# Shaping a minibinder against an archaeal MarR-type protein

A tyrosine sits in a loop of our target with lysines on either side, offering a binder both an aromatic surface and a hydrogen-bonding partner. The target is an archaeal HTH marR-type domain-containing protein, and its partner here is a helical minibinder of 65 residues. Every structure and binding outcome we discuss is computed rather than measured.

The target sequence: MLEAVIGILGRSVFPEDKLRDMVTKYKKNPEQYVRGYNLCDGEHAVIDIAKEIGVAGPTLSPILTDWKDRGIIYEVTKTGGKFYRKLYKLEEKHREQSNEDKVPKPTPTSESALAEQPEKTPSIDN

The starting binder: SEAREKVEALLRKTKEVLENADDDEAYKLAAKYITEGLDIADEDEEAREVFWDLLEEVDDYFQNN

Folding the sequences together gives this model.
Amino acid sequence: MLEAVIGILGRSVFPEDKLRDMVTKYKKNPEQYVRGYNLCDGEHAVIDIAKEIGVAGPTLSPILTDWKDRGIIYEVTKTGGKFYRKLYKLEEKHREQSNEDKVPKPTPTSESALAEQPEKTPSIDN
Amino acid sequence: SEAREKVEALLRKTKEVLENADDDEAYKLAAKYITEGLDIADEDEEAREVFWDLLEEVDDYFQNN
């Protein structure tokens, strides 16, 4: 409940482009920090996030402190260290693989898969 | 201003620590000063960019050690 309220308000105060800029500004590898931001879920310790995104823990700690001070993450107190939670998830630009793009689209029918009503393949027969 | 002087002092201190750094604790101290500097330099974009550059030096060290 609190997380949902934070996410709604966070999008109002920090639209995604602004939030992304705050996460990535002056960073040499901006997409790894977008990943790092998304890993701030209150369950990953700083060292675990650092390992996941490929930076050192002593490097990531100042970054998370700055994000907290600027209001784009908040601290969650837990046994075993400092944990942080994002306002909401940022869209990750890099997809690891384009596997869906490799599959030939036989028809335009899959073009609007998300906008498609929950129609099954058999619904074409009706 | 007093905030600007504090930022400049932290920049100088951080650079001195990094110049003489030879172990993990020295680089962690530099990271601590960078944290403090970013807090003070909230609206000083030039200083913030320098602190981020110095943090890249810290990361380079730990990536190689």

That tyrosine is the target's Y26, and the binder's third helix meets it with E45, E49 and W52. Further along, binder L55 rests against target T59, P62 and I63, while binder D59, F62 and Q63 cover the target's stretch from G54 to T59. The site also has a charged edge, made of target D66, D69 and R70. Each step modifies the best design so far and is judged against it.

## The edges of the site

We begin with D42L, in the loop before the binder's third helix, and it is predicted to bind far worse. The aspartate only grazes target R70, and the leucine variant cannot be placed reliably, so contacts explain little. Perhaps a greasy side chain suits this loop poorly. We keep D42.

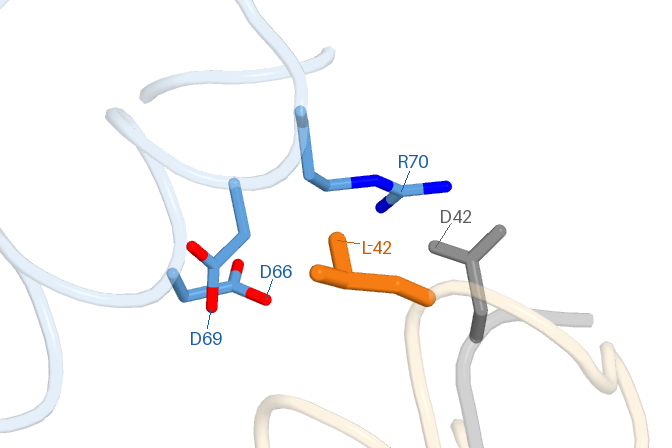
D42L is laid onto the earlier pose near target D66, D69 and R70, with the old side chain gray, the new one orange and target residues blue. In every panel, a dashed line is a polar contact in that particular model; only those that persist from model to model count as bonds in the text.

Next comes F62K, near the end of the third helix, and predicted binding is much worse. The phenylalanine lies against target A56 and P58, whereas the lysine variant finds no convincing position. A flexible, charged chain is probably a poor cover for that nonpolar patch, and F62 stays.

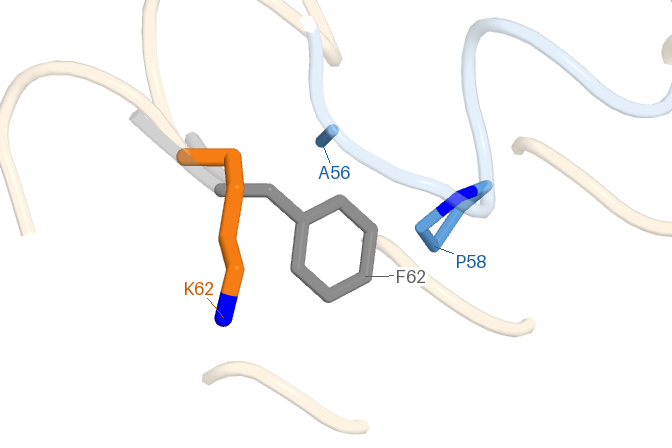
F62K is shown beside target A56 and P58.

With D39S, in the second helix, the design is predicted to bind better. The aspartate sits close to target D69, acid against acid, while serine makes no lasting contact. The gain plausibly comes from removing repulsion, which needs no new bond. We carry S39 forward.

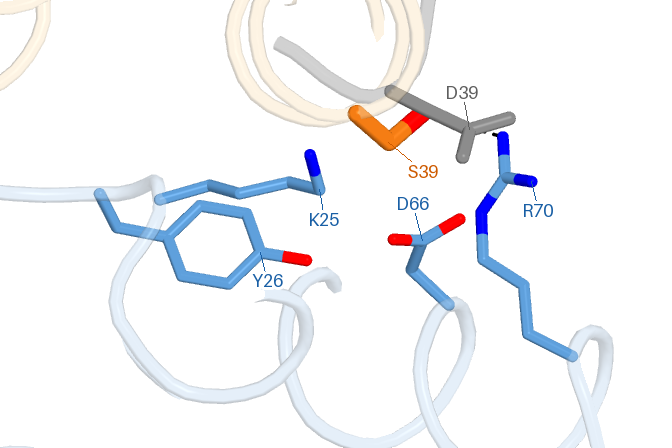
D39S is shown with target K25, Y26, D66 and R70, the old binder laid onto the new pose.

## Along the helical face

The combination L38A/L55I/Q63H is predicted to bind worse. Binder position 38 has no stable contact either way. L55 rests on target T59 and I63, but isoleucine, which branches nearer the backbone, only brushes T59. Histidine loses Q63's hydrogen bond to the backbone of target G54. The binder shifts, bringing its Y27 and I34 against target P58 and P62. We cannot apportion the blame, and all three substitutions are dropped.

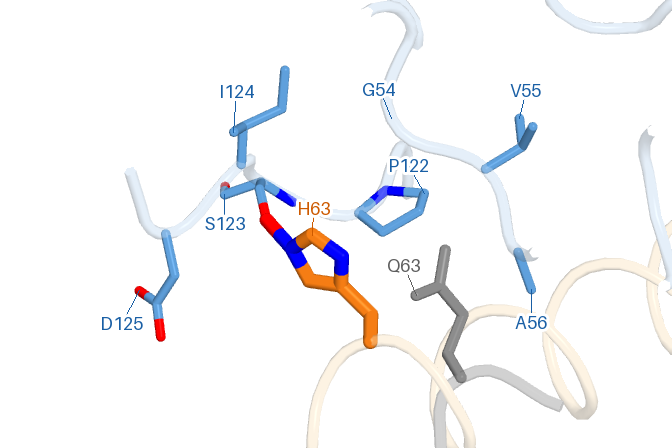
Q63H is shown with target residues including G54, V55 and A56.

T35V, in the second helix, leaves predicted binding about the same. Threonine hardly reaches target P62, while valine nestles against Y26, P62, I63 and D66. So a fuller set of contacts need not bring a gain, and we stay with T35.

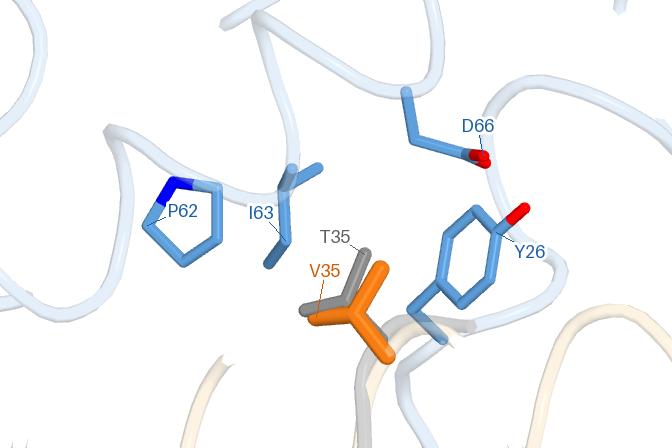
T35V is shown among target Y26, P62, I63 and D66.

Now take T14Y/Y27F/D59E, one substitution in each helix: it is predicted to bind far worse. Binder T14 and Y27 have no regular partners on the target. D59, however, touches target V55 and hydrogen-bonds to T59 and the backbone of A56. Glutamate's extra length may spoil that fit, but the variant has no dependable pose and the other substitutions could contribute. None is kept.

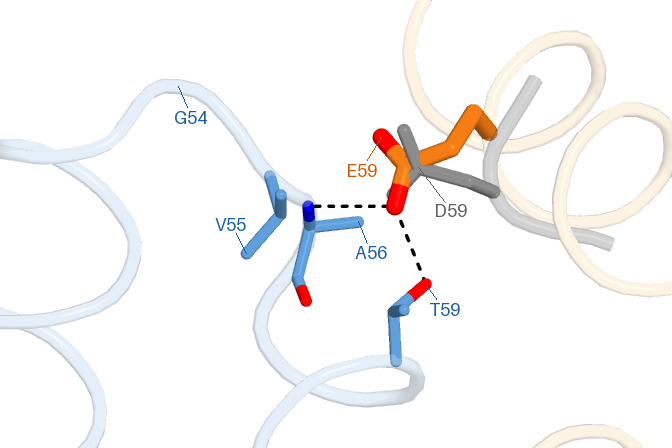
D59E is shown with target G54, V55, A56 and T59.

On its own, L38M in the second helix is predicted to bind worse. Leucine has no persistent contact, and methionine just skims target P62 and D66. Meanwhile the binder moves, and its D59 loses touch with target V55. The longer chain may nudge the helices out of place, so L38 remains.

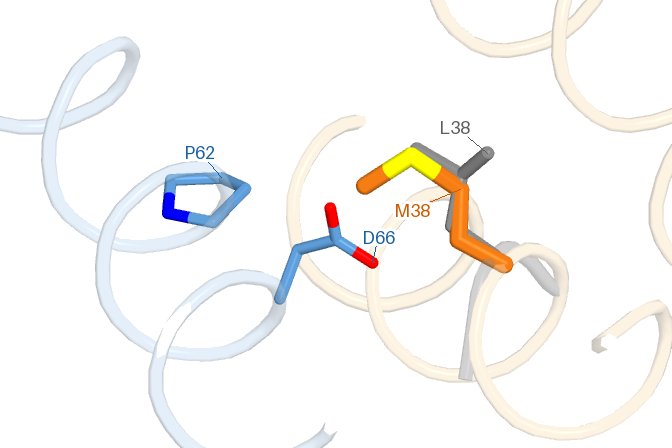
L38M is shown near target P62 and D66, the old binder laid onto the new pose.

## The tyrosine loop and the nonpolar patches

Predicted binding also gets worse with K13E/S39D/W52V. Binder position 13 does not engage the target in either form. The restored D39 forms a salt bridge with target R70, but again lies near an acid, this time D66. Tryptophan covers target Y26 and K27, whereas the much smaller valine meets Y26 and K28. Repulsion, lost aromatic surface or both could be responsible, and we discard the set.

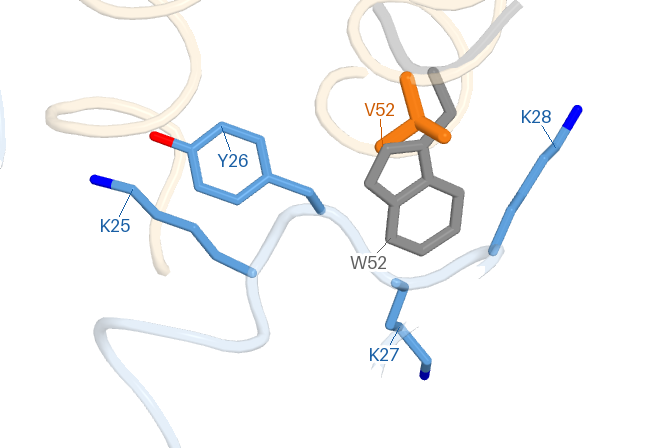
W52V is shown against target K25, Y26, K27 and K28.

L55V/F62L/Q63L, all in the third helix, is predicted to bind far worse, and no trustworthy pose emerges. Valine shortens the side chain that reaches target T59 and I63, and L62 replaces the ring over A56 and P58. The binder's L63 has no amide to bond with the backbone of target G54. Any of these losses might matter, and the best design so far stands.

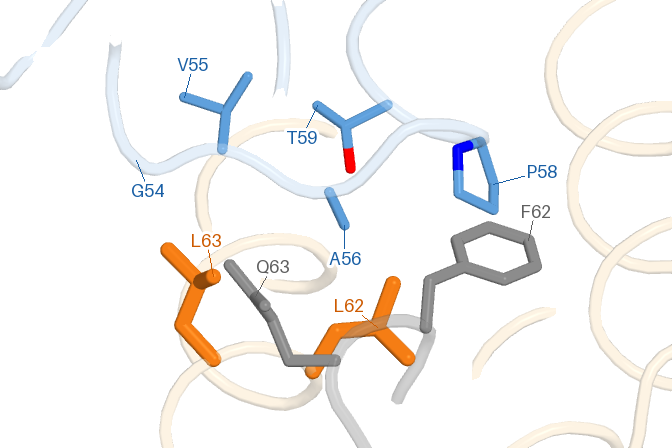
F62L and Q63L are shown with target G54, V55, A56, P58 and T59.

The next step, S39Q/W52Y/F62W, is predicted to bind better. Glutamine reaches further than serine and hydrogen-bonds to target D69 without bringing a negative charge. Tyrosine retains the contacts with target Y26 and K27, adds I63 and hydrogen-bonds to D66. W62 covers target A56 and P58 as phenylalanine does. Elsewhere, binder L38 settles against target D66, and binder E45 gains a backbone hydrogen bond with target Y26. All three substitutions go forward, with no single one credited.

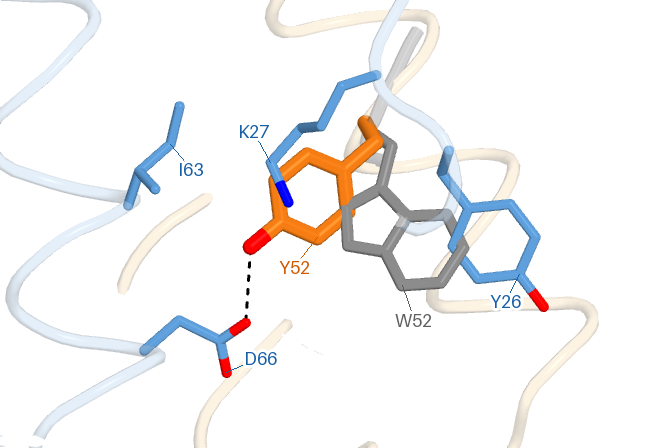
W52Y is shown with target Y26, K27, I63 and D66, the old binder laid onto the new pose.

W62F then reverses one of them, and the result is predicted to bind better still. Both rings lie on target A56 and P58, so the contacts do not explain the preference. Tryptophan was apparently a passenger, with the earlier gain coming from binder position 39, 52 or both. We adopt F62 again.

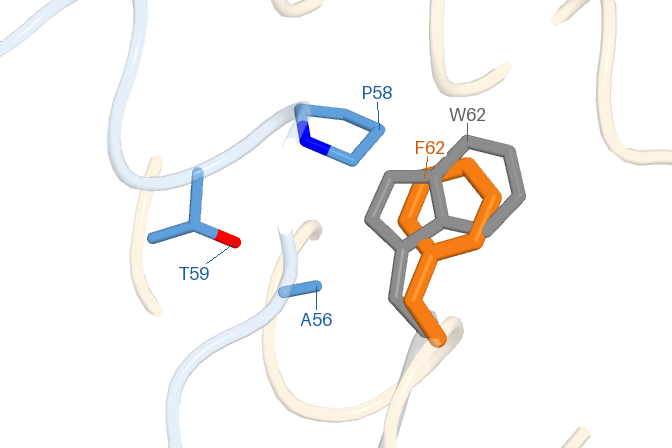
W62F is shown beside target A56, P58 and T59.

For D42Y/L55M/F62L, the prediction is far worse binding. In the best design so far, D42 makes a salt bridge and a backbone hydrogen bond with target R70. Tyrosine keeps the backbone bond and leans on R70, but gives up the charge pair. Methionine holds target P62 while losing T59 and I63, and L62 still meets A56 and P58. Binder Q39 also loses its bond to target D69. With several possible causes, we set the whole group aside.

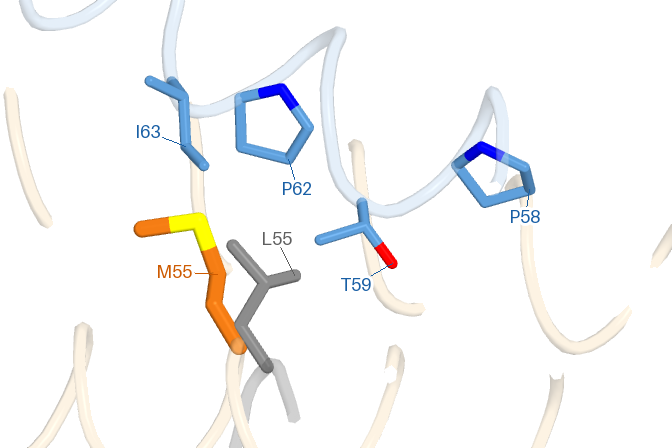
L55M is shown with target P58, T59, P62 and I63.

## Around D66, D69 and R70

Q39K is predicted to bind about equally well. A salt bridge with target D69 replaces the hydrogen bond. Avoiding a negative charge here seems to matter more than supplying a positive one, and we keep Q39.

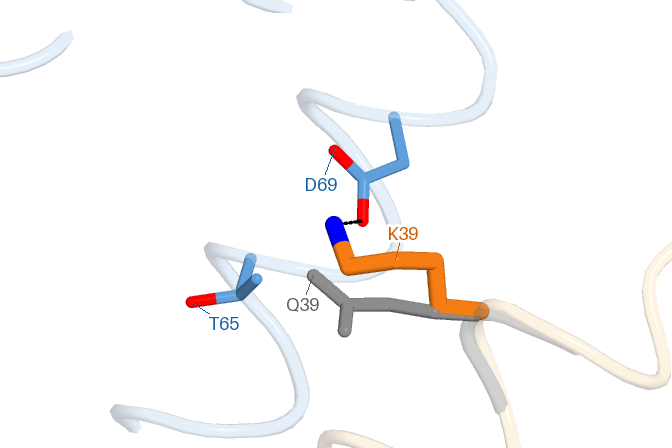
Q39K is shown near target T65 and D69.

With R48Y, early in the third helix, predicted binding becomes far worse. Arginine forms a salt bridge with target D66 and lies along R70 despite their like charges. The tyrosine variant takes a different pose, with its ring only glancing off target L2 and V5. This suggests that R48 helps orient the whole binder, and it stays.

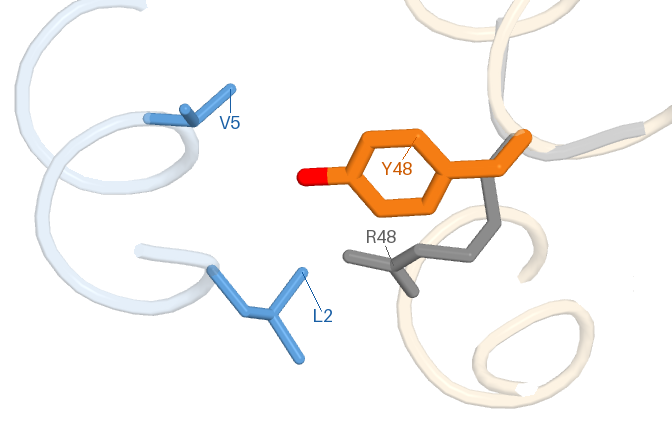
R48Y is shown with target L2 and V5, the old binder laid onto the new pose.

Back in the binder's loop, D42P makes little difference to predicted binding. Proline gives up the salt bridge and backbone bond with target R70, keeping only a faint touch. Those bonds therefore look dispensable, and leucine's earlier trouble may reflect its bulk or the loop shape it favors. D42 is retained.

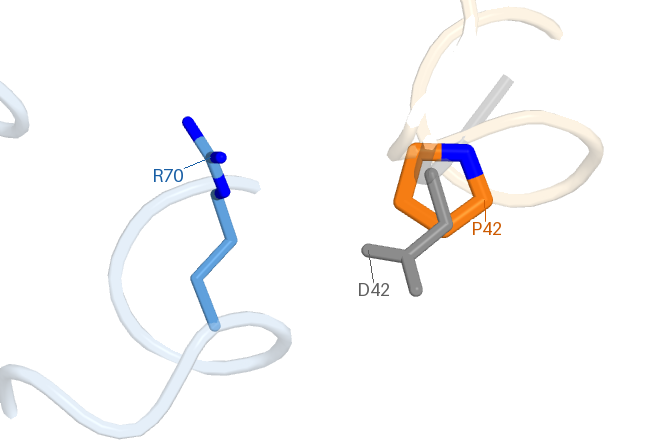
D42P is shown next to target R70.

The substitution Y52F is predicted to bind about as well as its parent. Without the hydroxyl, the bond to target D66 disappears, as does the contact with I63, but the ring still rests on Y26 and K27. That aromatic packing is probably the main contribution. We keep Y52.

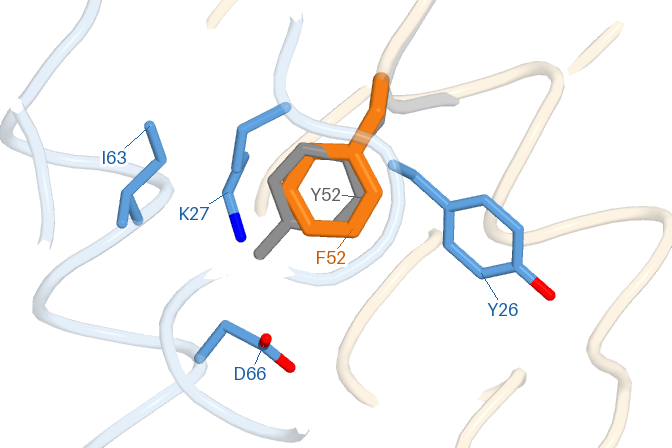
Y52F is shown with target Y26, K27, I63 and D66.

## The interface as a whole

The best design overall differs from the start by D39Q/W52Y and is predicted to bind far better, with a confidently modelled interface.

Its sequence: SEAREKVEALLRKTKEVLENADDDEAYKLAAKYITEGLQIADEDEEAREVFYDLLEEVDDYFQNN

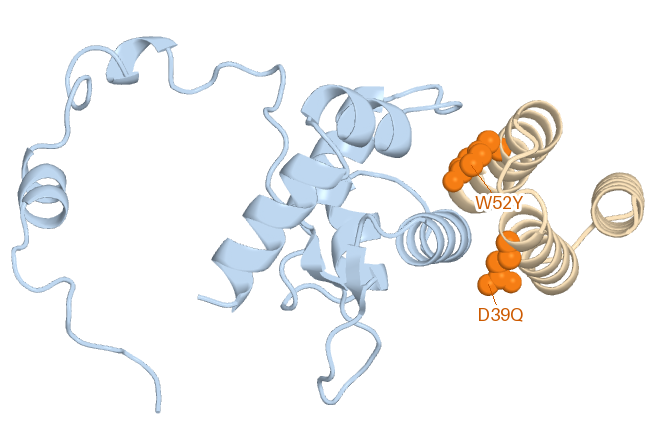
The final complex is shown with the target pale blue, the binder pale orange and the side chains that differ from the start as orange spheres.

So what does this target want? At its charged edge, the predictions favor arginine at binder position 48, paired with target D66, and glutamine or lysine at position 39, facing D69. At the target's Y26 and K27, they favor tyrosine or phenylalanine at binder position 52. Over target A56 and P58, they prefer phenylalanine at position 62 to tryptophan or lysine.

They also support keeping the binder's L55 for nonpolar packing, and D59 and Q63 for hydrogen bonds to the target's backbone, although these change only in groups. Valine at binder position 35 and proline at 42 are tolerated. The predictions steer us away from an acid at 39, methionine at 38, leucine in the loop at 42, tyrosine at 48 and a charged lysine in place of the ring at 62.